The target was HicB-like antitoxin of toxin-antitoxin system domain-containing protein.

Target sequence: MDYTVIIHDAEEGGYWVEVPALPGCFSQGESMEEALRNIEEAIAVHLDALTEEGKSAPPDIGWMVARVAVPTIQTQRTAARKRPHKV

Starting antibody Fv, numbered sequentially along each chain: VH: QVQLVQSGAEVKKPGSSVKVSCKASGGTFNTKSYSWVRQAPGQGLEYLGYIYVKLGNTNYNEKFKGRVTITADKSTSTAYMELSSLRSEDTAVYYCARSAYTEDNIFLSLDVWGQGTMVTVSS VL: DVVMTQSPLSLPVTLGQPASISCRSSQSHGFLSFFVTLNWFQQRPGQSPRRLIYKTSNRASGVPDRFSGSGSGTDFTLKISRVEAEDVGVYYCMQSSLHTATFGQGTKLEIK

Co-folded model of the target and the binder:
């Protein structure tokens, strides 16, 4: 079973990862490879917890990724890093 | 009711290895993680590493990488910790501890502990 | 590497009085609270540790309600509202993630 993940740069360096279909399922790592290995385990652990509680695995659906074009005025601003929010 | 029963005390010489067992009963084994923690006489708790049984994933405290190996045997519901190249400073009680997971807690919890195994390293 | 620092390391308490143990993480739990959690353990003399508190403030099953945990960011506290003789032992905080854990140095609670 596959789940979509979103990988972010971490403030301290490295990466953190979230799973849109599994609220509260996060990981981090020093490299992309480590972060992905860690999120695979986090997903597995999360799904096992759901099963033990008698719940079904949520499907990886109900969201989309899109790109939109906007006019750019030559003003730069520092991009803020996204942080996880609590469920 | 979950119980963790560890193997008996060991006396070892420097340079040798020790393998401690931790048999789990009273719950599921494969969906749990088993951690190893040691305590030298009169000292605090020191984390060594863990195994997530289902996938066989391990992670070790950097201090012990290269010397510690943690394994699990699903058929006997038993976790193992092997420490090699023993030194006198490795004299300690070694504990196994289980982590169960819930939807709102996927972090290592160490919610059940074994009775501890004394390992003495002396010349 | 994370360091967990407990204060005090030795805590003599009169029976029936409150006790408070502090634990400070070298990593702020602000954004990291989604990746780590704070736990408290009790080790009575001659016994294995047992979990008292998980996720900062939740009591484990069978733990008396005189034990409470609180904190955020870098600072966490375990409180015992009225110390009983059976509370003698060493108390450890532990920060854990999916695959790592780090203990504080321990706080020895004694009846004076």

All structures and binding outcomes here were predicted by computation, and none was measured.

## Candidate 1: heavy-chain K32W, light-chain F35S

The starting design was the first template, the running best on which each candidate was built. Its heavy-chain K32 (CDR-H1) formed a salt bridge with target E52, while light-chain F35 (CDR-L1) lay against target W16, F26, S27, Q28 and P84. With K32W and F35S, the candidate ranked lower. No reliable complex was predicted, and the loss of either the charge pair or the nonpolar packing could have been responsible.

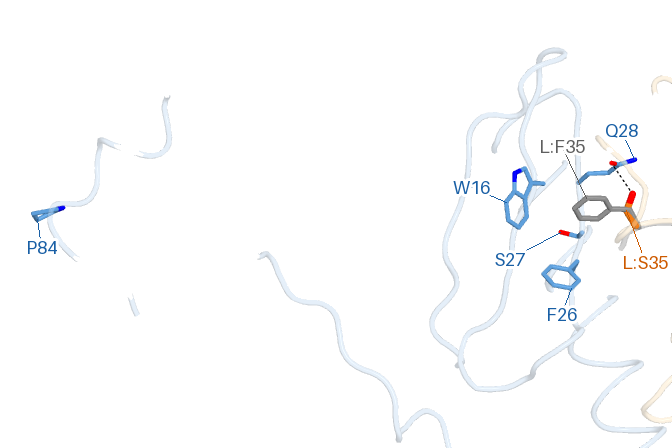
Light-chain F35S beside target W16, F26, S27, Q28 and P84, with the old side chain gray, the new one orange and target residues blue. In every panel, a dashed line is a polar contact in that particular model; a bond that most other predictions lack is treated as absent in the text.

## Candidate 2: heavy-chain N57D

N57D put an acid in place of a CDR-H2 amide that touched target E41 and hydrogen-bonded to it. The modelled interaction got weaker. The new contacts were uncertain, but aspartate lacks asparagine's side-chain hydrogen-bond donor and would probably repel the glutamate.

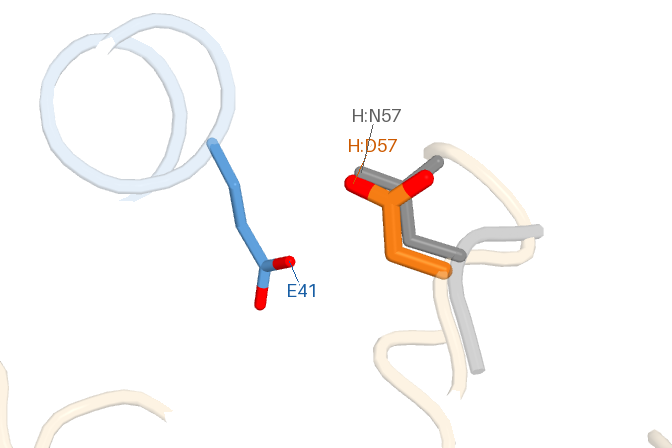
Heavy-chain N57D beside target E41.

## Candidate 3: heavy-chain Y101V

Heavy-chain Y101 in CDR-H3, which rested on V45 of the target helix, became valine. The result was inferior by the score, and its binding geometry was unresolved. Valine is hydrophobic, but it may have been too short to reach the surface that the ring had covered.

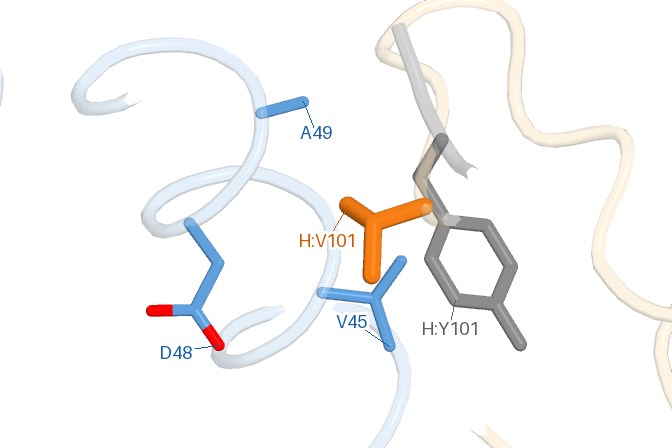
Heavy-chain Y101V with target V45, D48 and A49.

## Candidate 4: heavy-chain K32N, light-chain F31Y

Heavy-chain K32N replaced the lysine paired with target E52, and light-chain F31Y added a hydroxyl to a CDR-L1 ring lying against target R83. The pair was expected to reduce affinity. A short, neutral asparagine cannot form the salt bridge, although its effect could not be separated from the tyrosine's, and no dependable structure emerged.

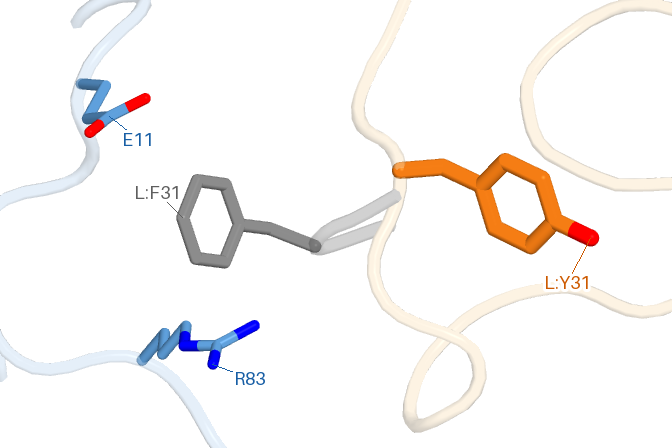
Light-chain F31Y, overlaid on the template's pose, with target E11 and R83.

## Candidate 5: heavy-chain Y52K

Heavy-chain Y52 in CDR-H2 packed against target E41 and V45 and hydrogen-bonded to D48. Lysine at this position ranked lower and left the bound arrangement in doubt. A positive charge might seem suited to these acids, but it probably could not replace a rigid ring offering both a packing surface and a well-placed hydroxyl.

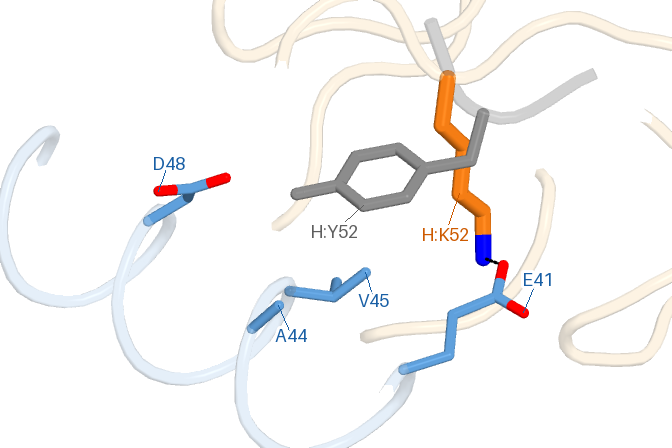
Heavy-chain Y52K with target E41, A44, V45 and D48.

## Candidate 6: heavy-chain T28Q, light-chain L32I

Heavy-chain T28Q lengthened a CDR-H1 residue that hydrogen-bonded to target E52. Light-chain L32I moved the branch point of a CDR-L1 side chain that only grazed target Q28. Together they weakened the modelled interaction. The Fv could not be placed reliably, so contacts offered no explanation.

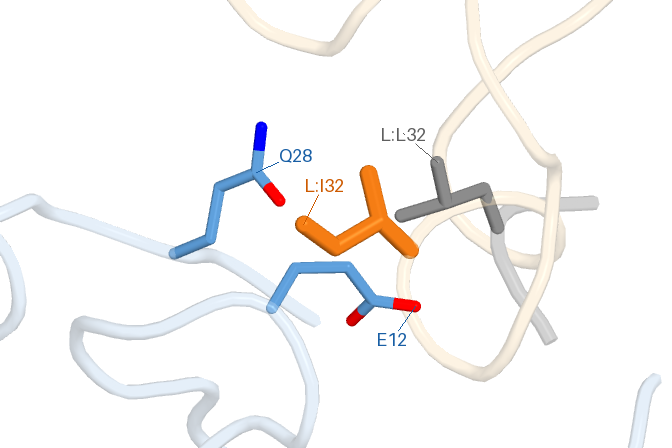
Light-chain L32I with target E12 and Q28.

## Candidate 7: light-chain F35L

F35L put a smaller hydrophobic side chain where the ring had met target W16, F26, S27, Q28 and P84. This candidate ranked higher and became the template. Leucine kept contact with target F26 and Q28, while neighbouring light-chain L32 and F34 gained packing against target W16. The smaller residue may have let CDR-L1 settle more closely onto the target's strands while keeping the contact nonpolar.

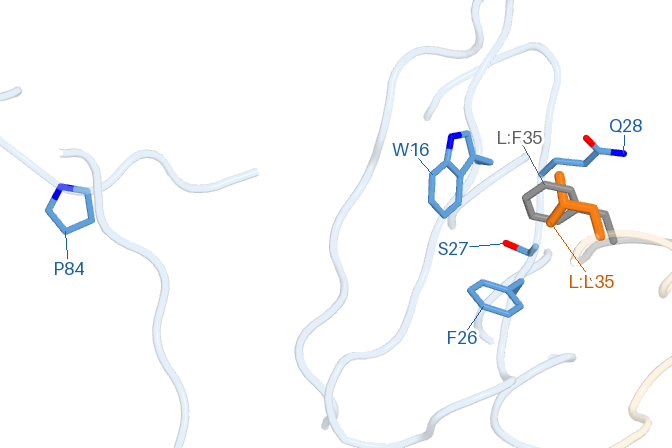
Light-chain F35L with target W16, F26, S27, Q28 and P84.

## Candidate 8: heavy-chain T31P, light-chain L35R

Heavy-chain T31 (CDR-H1), which touched target D48 and hydrogen-bonded to E52, became proline. Light-chain L35, against target F26 and Q28, became arginine. By the score, the combination was inferior.

Proline still touched D48 but lost the hydrogen bond, and arginine lay against target G24 and F26. Heavy-chain K32 also lost its salt bridge and heavy-chain I106 its packing with target C25 and V45, although heavy-chain Y52 gained contact with target A44. The missing hydroxyl and the charge on a nonpolar patch were both plausible causes.

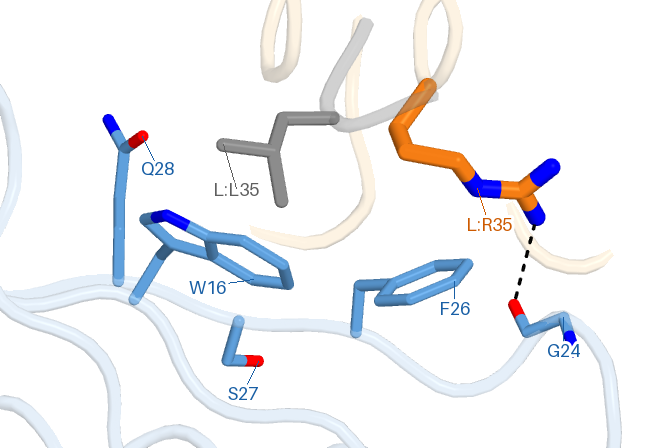
Light-chain L35R with target W16, G24, F26, S27 and Q28.

## Candidate 9: heavy-chain I106P, light-chain S33E

Proline replaced heavy-chain I106 (CDR-H3), which nestled against target C25, V45 and H46. Glutamate replaced light-chain S33 (CDR-L1), which had no consistent target contact. The modelled interaction got far weaker, with no trustworthy structure. Proline may have removed packing and distorted CDR-H3, though the added negative charge could also have contributed.

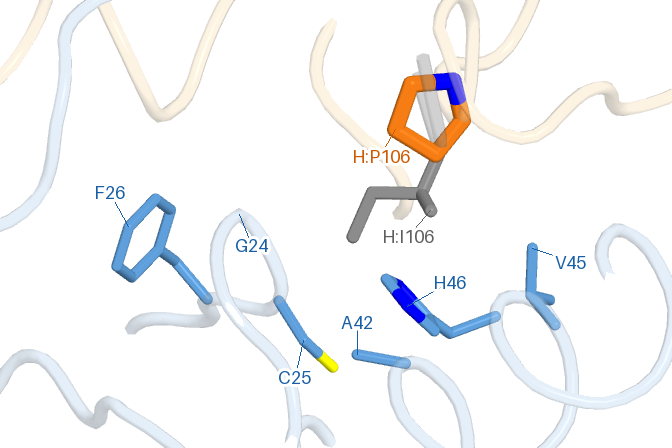
Heavy-chain I106P with target G24, C25, F26, A42, V45 and H46.

## Candidate 10: heavy-chain K32D, light-chain H99S

Heavy-chain K32D reversed the charge facing target E52. Light-chain H99S shortened a CDR-L3 residue that both packed against target N38 and hydrogen-bonded to it. This candidate ranked far lower, and its contacts could not be established. Repulsion from E52, lost reach to N38, or both might have accounted for the drop.

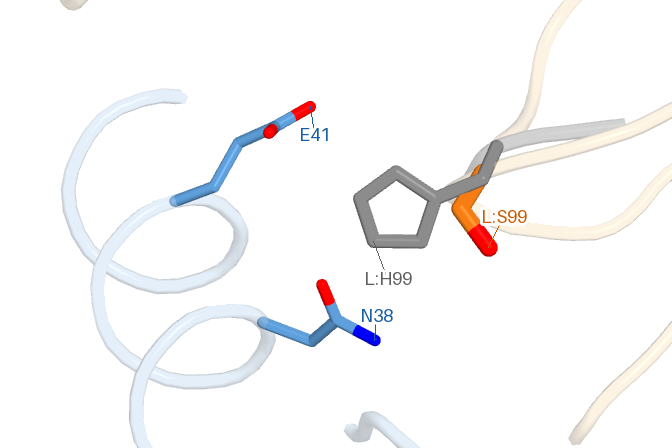
Light-chain H99S with target N38 and E41.

## Candidate 11: light-chain H99F

H99F exchanged the histidine bonded to target N38 for a nonpolar ring. This single mutation was expected to reduce affinity greatly. Although the complex was poorly defined, the result suggested that a ring alone was insufficient here: phenylalanine is somewhat larger and lacks histidine's hydrogen-bonding nitrogens.

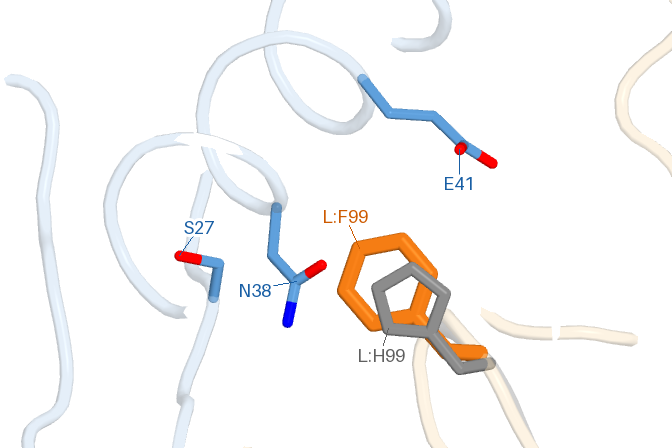
Light-chain H99F with target S27, N38 and E41.

## Candidate 12: heavy-chain K32Y

Tyrosine replaced the lysine that formed the salt bridge with target E52. The candidate was far inferior by the score and yielded no convincing bound structure. Unlike the earlier tryptophan, asparagine and aspartate variants, it isolated this position. All of them removed a positive charge near an acidic helix, a plausible shared cost, although a change in loop shape was also possible.

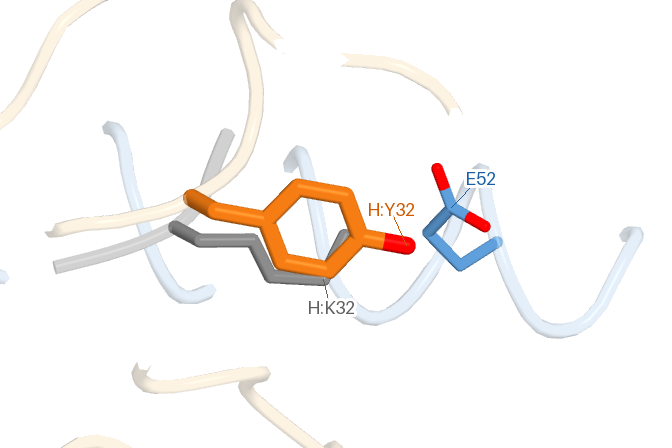
Heavy-chain K32Y beside target E52.

## Candidate 13: heavy-chain N57L, light-chain L98F

Heavy-chain N57L removed the amide bonded to target E41, and light-chain L98F enlarged a CDR-L3 residue resting on target A42. A much weaker modelled interaction followed, with the geometry unsettled. Leucine's side chain cannot hydrogen-bond to E41, and phenylalanine may have crowded the helix, but neither mutation was tested alone.

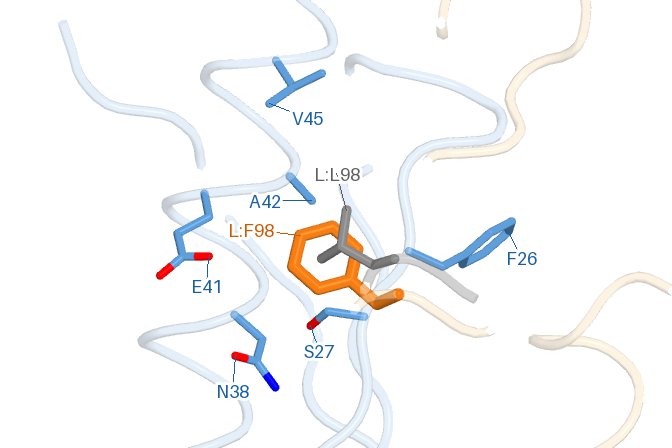
Light-chain L98F with target F26, S27, N38, E41, A42 and V45.

## Candidate 14: heavy-chain I106T, light-chain L32F

Heavy-chain I106, against target C25, V45 and H46, became threonine, while light-chain L32, against target W16, became phenylalanine. The pair ranked lower than the template. Threonine retained only the V45 contact, and phenylalanine met target A10 in place of W16. Poorer hydrophobic packing at either site was a likely reason.

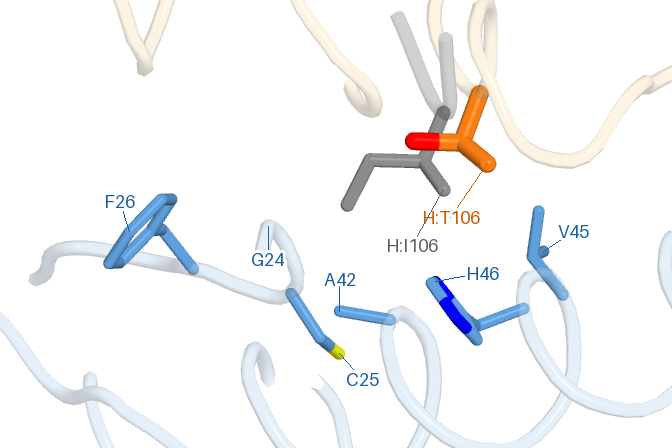
Heavy-chain I106T with target G24, C25, F26, A42, V45 and H46.

## Candidate 15: heavy-chain E103S, light-chain L32S

Serine replaced both heavy-chain E103 (CDR-H3) and light-chain L32, which lay against target W16. E103 had touched target L50, made backbone hydrogen bonds with H46 and E53, and formed a salt bridge with K55, while sitting near the like charge of E53. The mutations were expected to enhance affinity, and both entered the template.

Heavy-chain S103 kept the backbone bonds and L50 contact, gave up the salt bridge and added a hydrogen bond to E53. Light-chain S32 only brushed W16. Trading repulsion for a hydrogen bond may have outweighed those losses, although the serines' contributions were not separated.

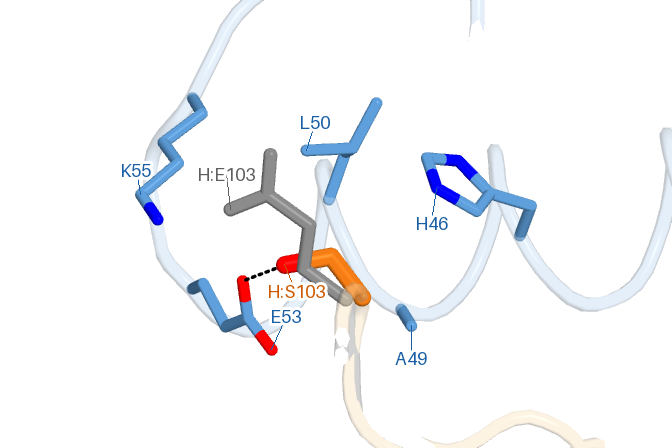
Heavy-chain E103S with target H46, A49, L50, E53 and K55.

## Candidate 16: heavy-chain K54R and N57S

Both mutations lay in CDR-H2, where K54 packed against target D48 in a salt bridge and N57 touched and hydrogen-bonded to target E41. The candidate was superior by the score and became the template.

Arginine and serine preserved those interactions. Elsewhere, heavy-chain T31 gained packing with target E52, light-chain L98 reached target V45, and light-chain H99 bonded to the backbone of target N38. A small shift along the helix may have improved the overall fit, with neither mutation individually accountable. Heavy-chain K32 lost its salt bridge to E52, so that bridge was evidently dispensable here.

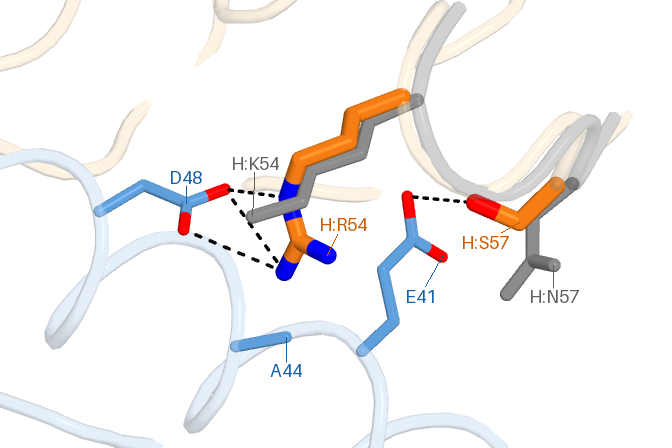
Heavy-chain K54R and N57S with target E41, A44 and D48.

## Candidate 17: heavy-chain N59F, light-chain F31L

Heavy-chain N59F changed a CDR-H2 residue in marginal contact with target N38 and E41, and light-chain F31L changed one that skimmed target E11, E12 and Q28. The modelled interaction weakened. Neither new side chain held a lasting target contact. Heavy-chain S57 also lost its packing with target E41, light-chain L98 its contact with target V45, and light-chain H99 its bond to the target N38 backbone. One or both of the replaced residues may have helped position the rest of the interface.

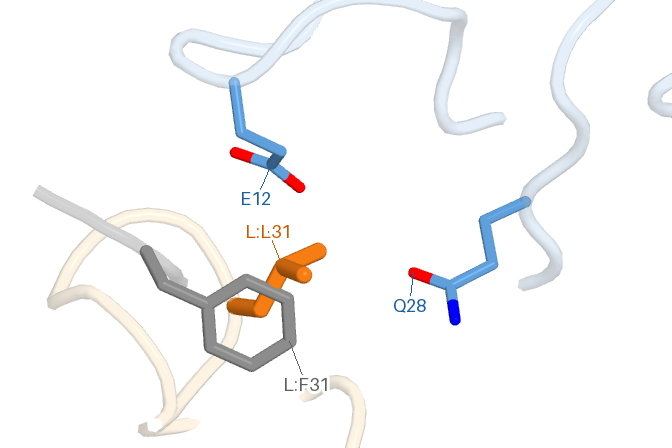
Light-chain F31L with target E12 and Q28.

## Candidate 18: heavy-chain Y52T

Threonine replaced the tyrosine that covered target V45 and hydrogen-bonded to D48. The candidate ranked far lower. Heavy-chain T52 bonded to target E41 instead, while heavy-chain S57 lost its hold on E41 and light-chain L98 left V45. Heavy-chain T28 and K32 regained polar contacts with target E52, as did heavy-chain S103 with target H46, but these did not compensate. As with lysine, the loss of tyrosine's ring and reach was the likely cost.

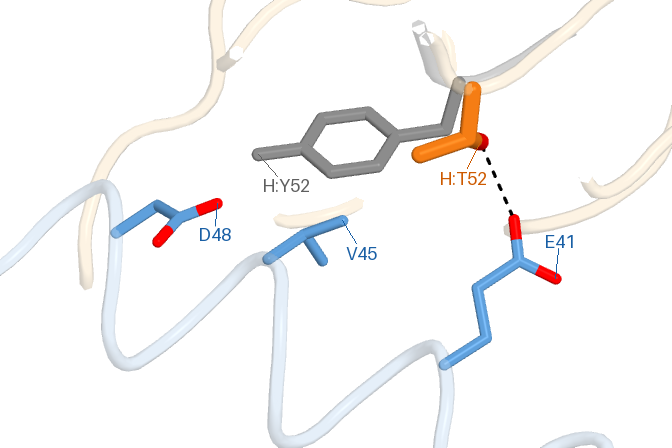
Heavy-chain Y52T with target E41, V45 and D48.

## Final design and what the predictions favored

Candidate 16 was the best overall, ranking far higher than the start, with a confidently predicted interface. It carried heavy-chain K54R, N57S and E103S and light-chain L32S and F35L.

Final sequence: VH: QVQLVQSGAEVKKPGSSVKVSCKASGGTFNTKSYSWVRQAPGQGLEYLGYIYVRLGSTNYNEKFKGRVTITADKSTSTAYMELSSLRSEDTAVYYCARSAYTSDNIFLSLDVWGQGTMVTVSS VL: DVVMTQSPLSLPVTLGQPASISCRSSQSHGFSSFLVTLNWFQQRPGQSPRRLIYKTSNRASGVPDRFSGSGSGTDFTLKISRVEAEDVGVYYCMQSSLHTATFGQGTKLEIK

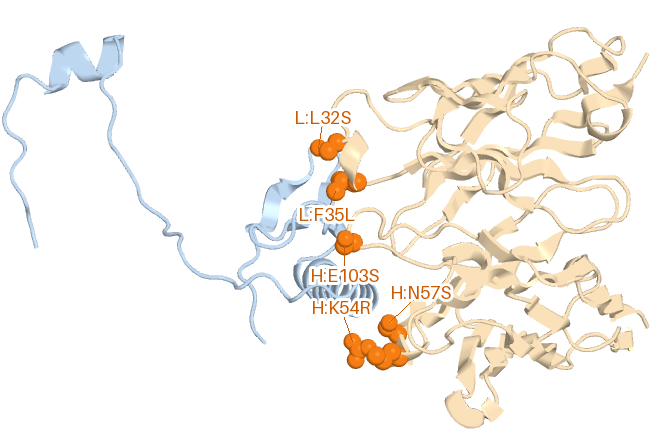
The whole final complex, with the target pale blue, the binder pale orange and side chains that differ from the start as orange spheres.

Along the target's acidic helix, the predictions favored hydrogen-bond donors and well-placed positive charge. Heavy-chain Y50 and S57 met E41, heavy-chain Y52 and R54 met D48, heavy-chain T31 met E52, and a small, neutral heavy-chain S103 met E53. The polar ring of light-chain H99 engaged target N38 and E41. Lysine was preferred at heavy-chain position 32 over every replacement tried, even though its salt bridge was absent from the final model.

They also favored nonpolar cover for target V45, supplied by heavy-chain Y52, Y101 and I106 and light-chain L98. Light-chain F34 and L35 covered target W16 and F26 on the strands, with leucine preferred to phenylalanine at position 35.

Single mutations argued against an acid at heavy-chain 57, removing the rings at heavy-chain 52 or 101, and a nonpolar ring at light-chain 99. Paired mutations suggested, less firmly, avoiding proline at heavy-chain 31 or 106, polar or charged residues at heavy-chain 106 or light-chain 35, and extra bulk at light-chain 98.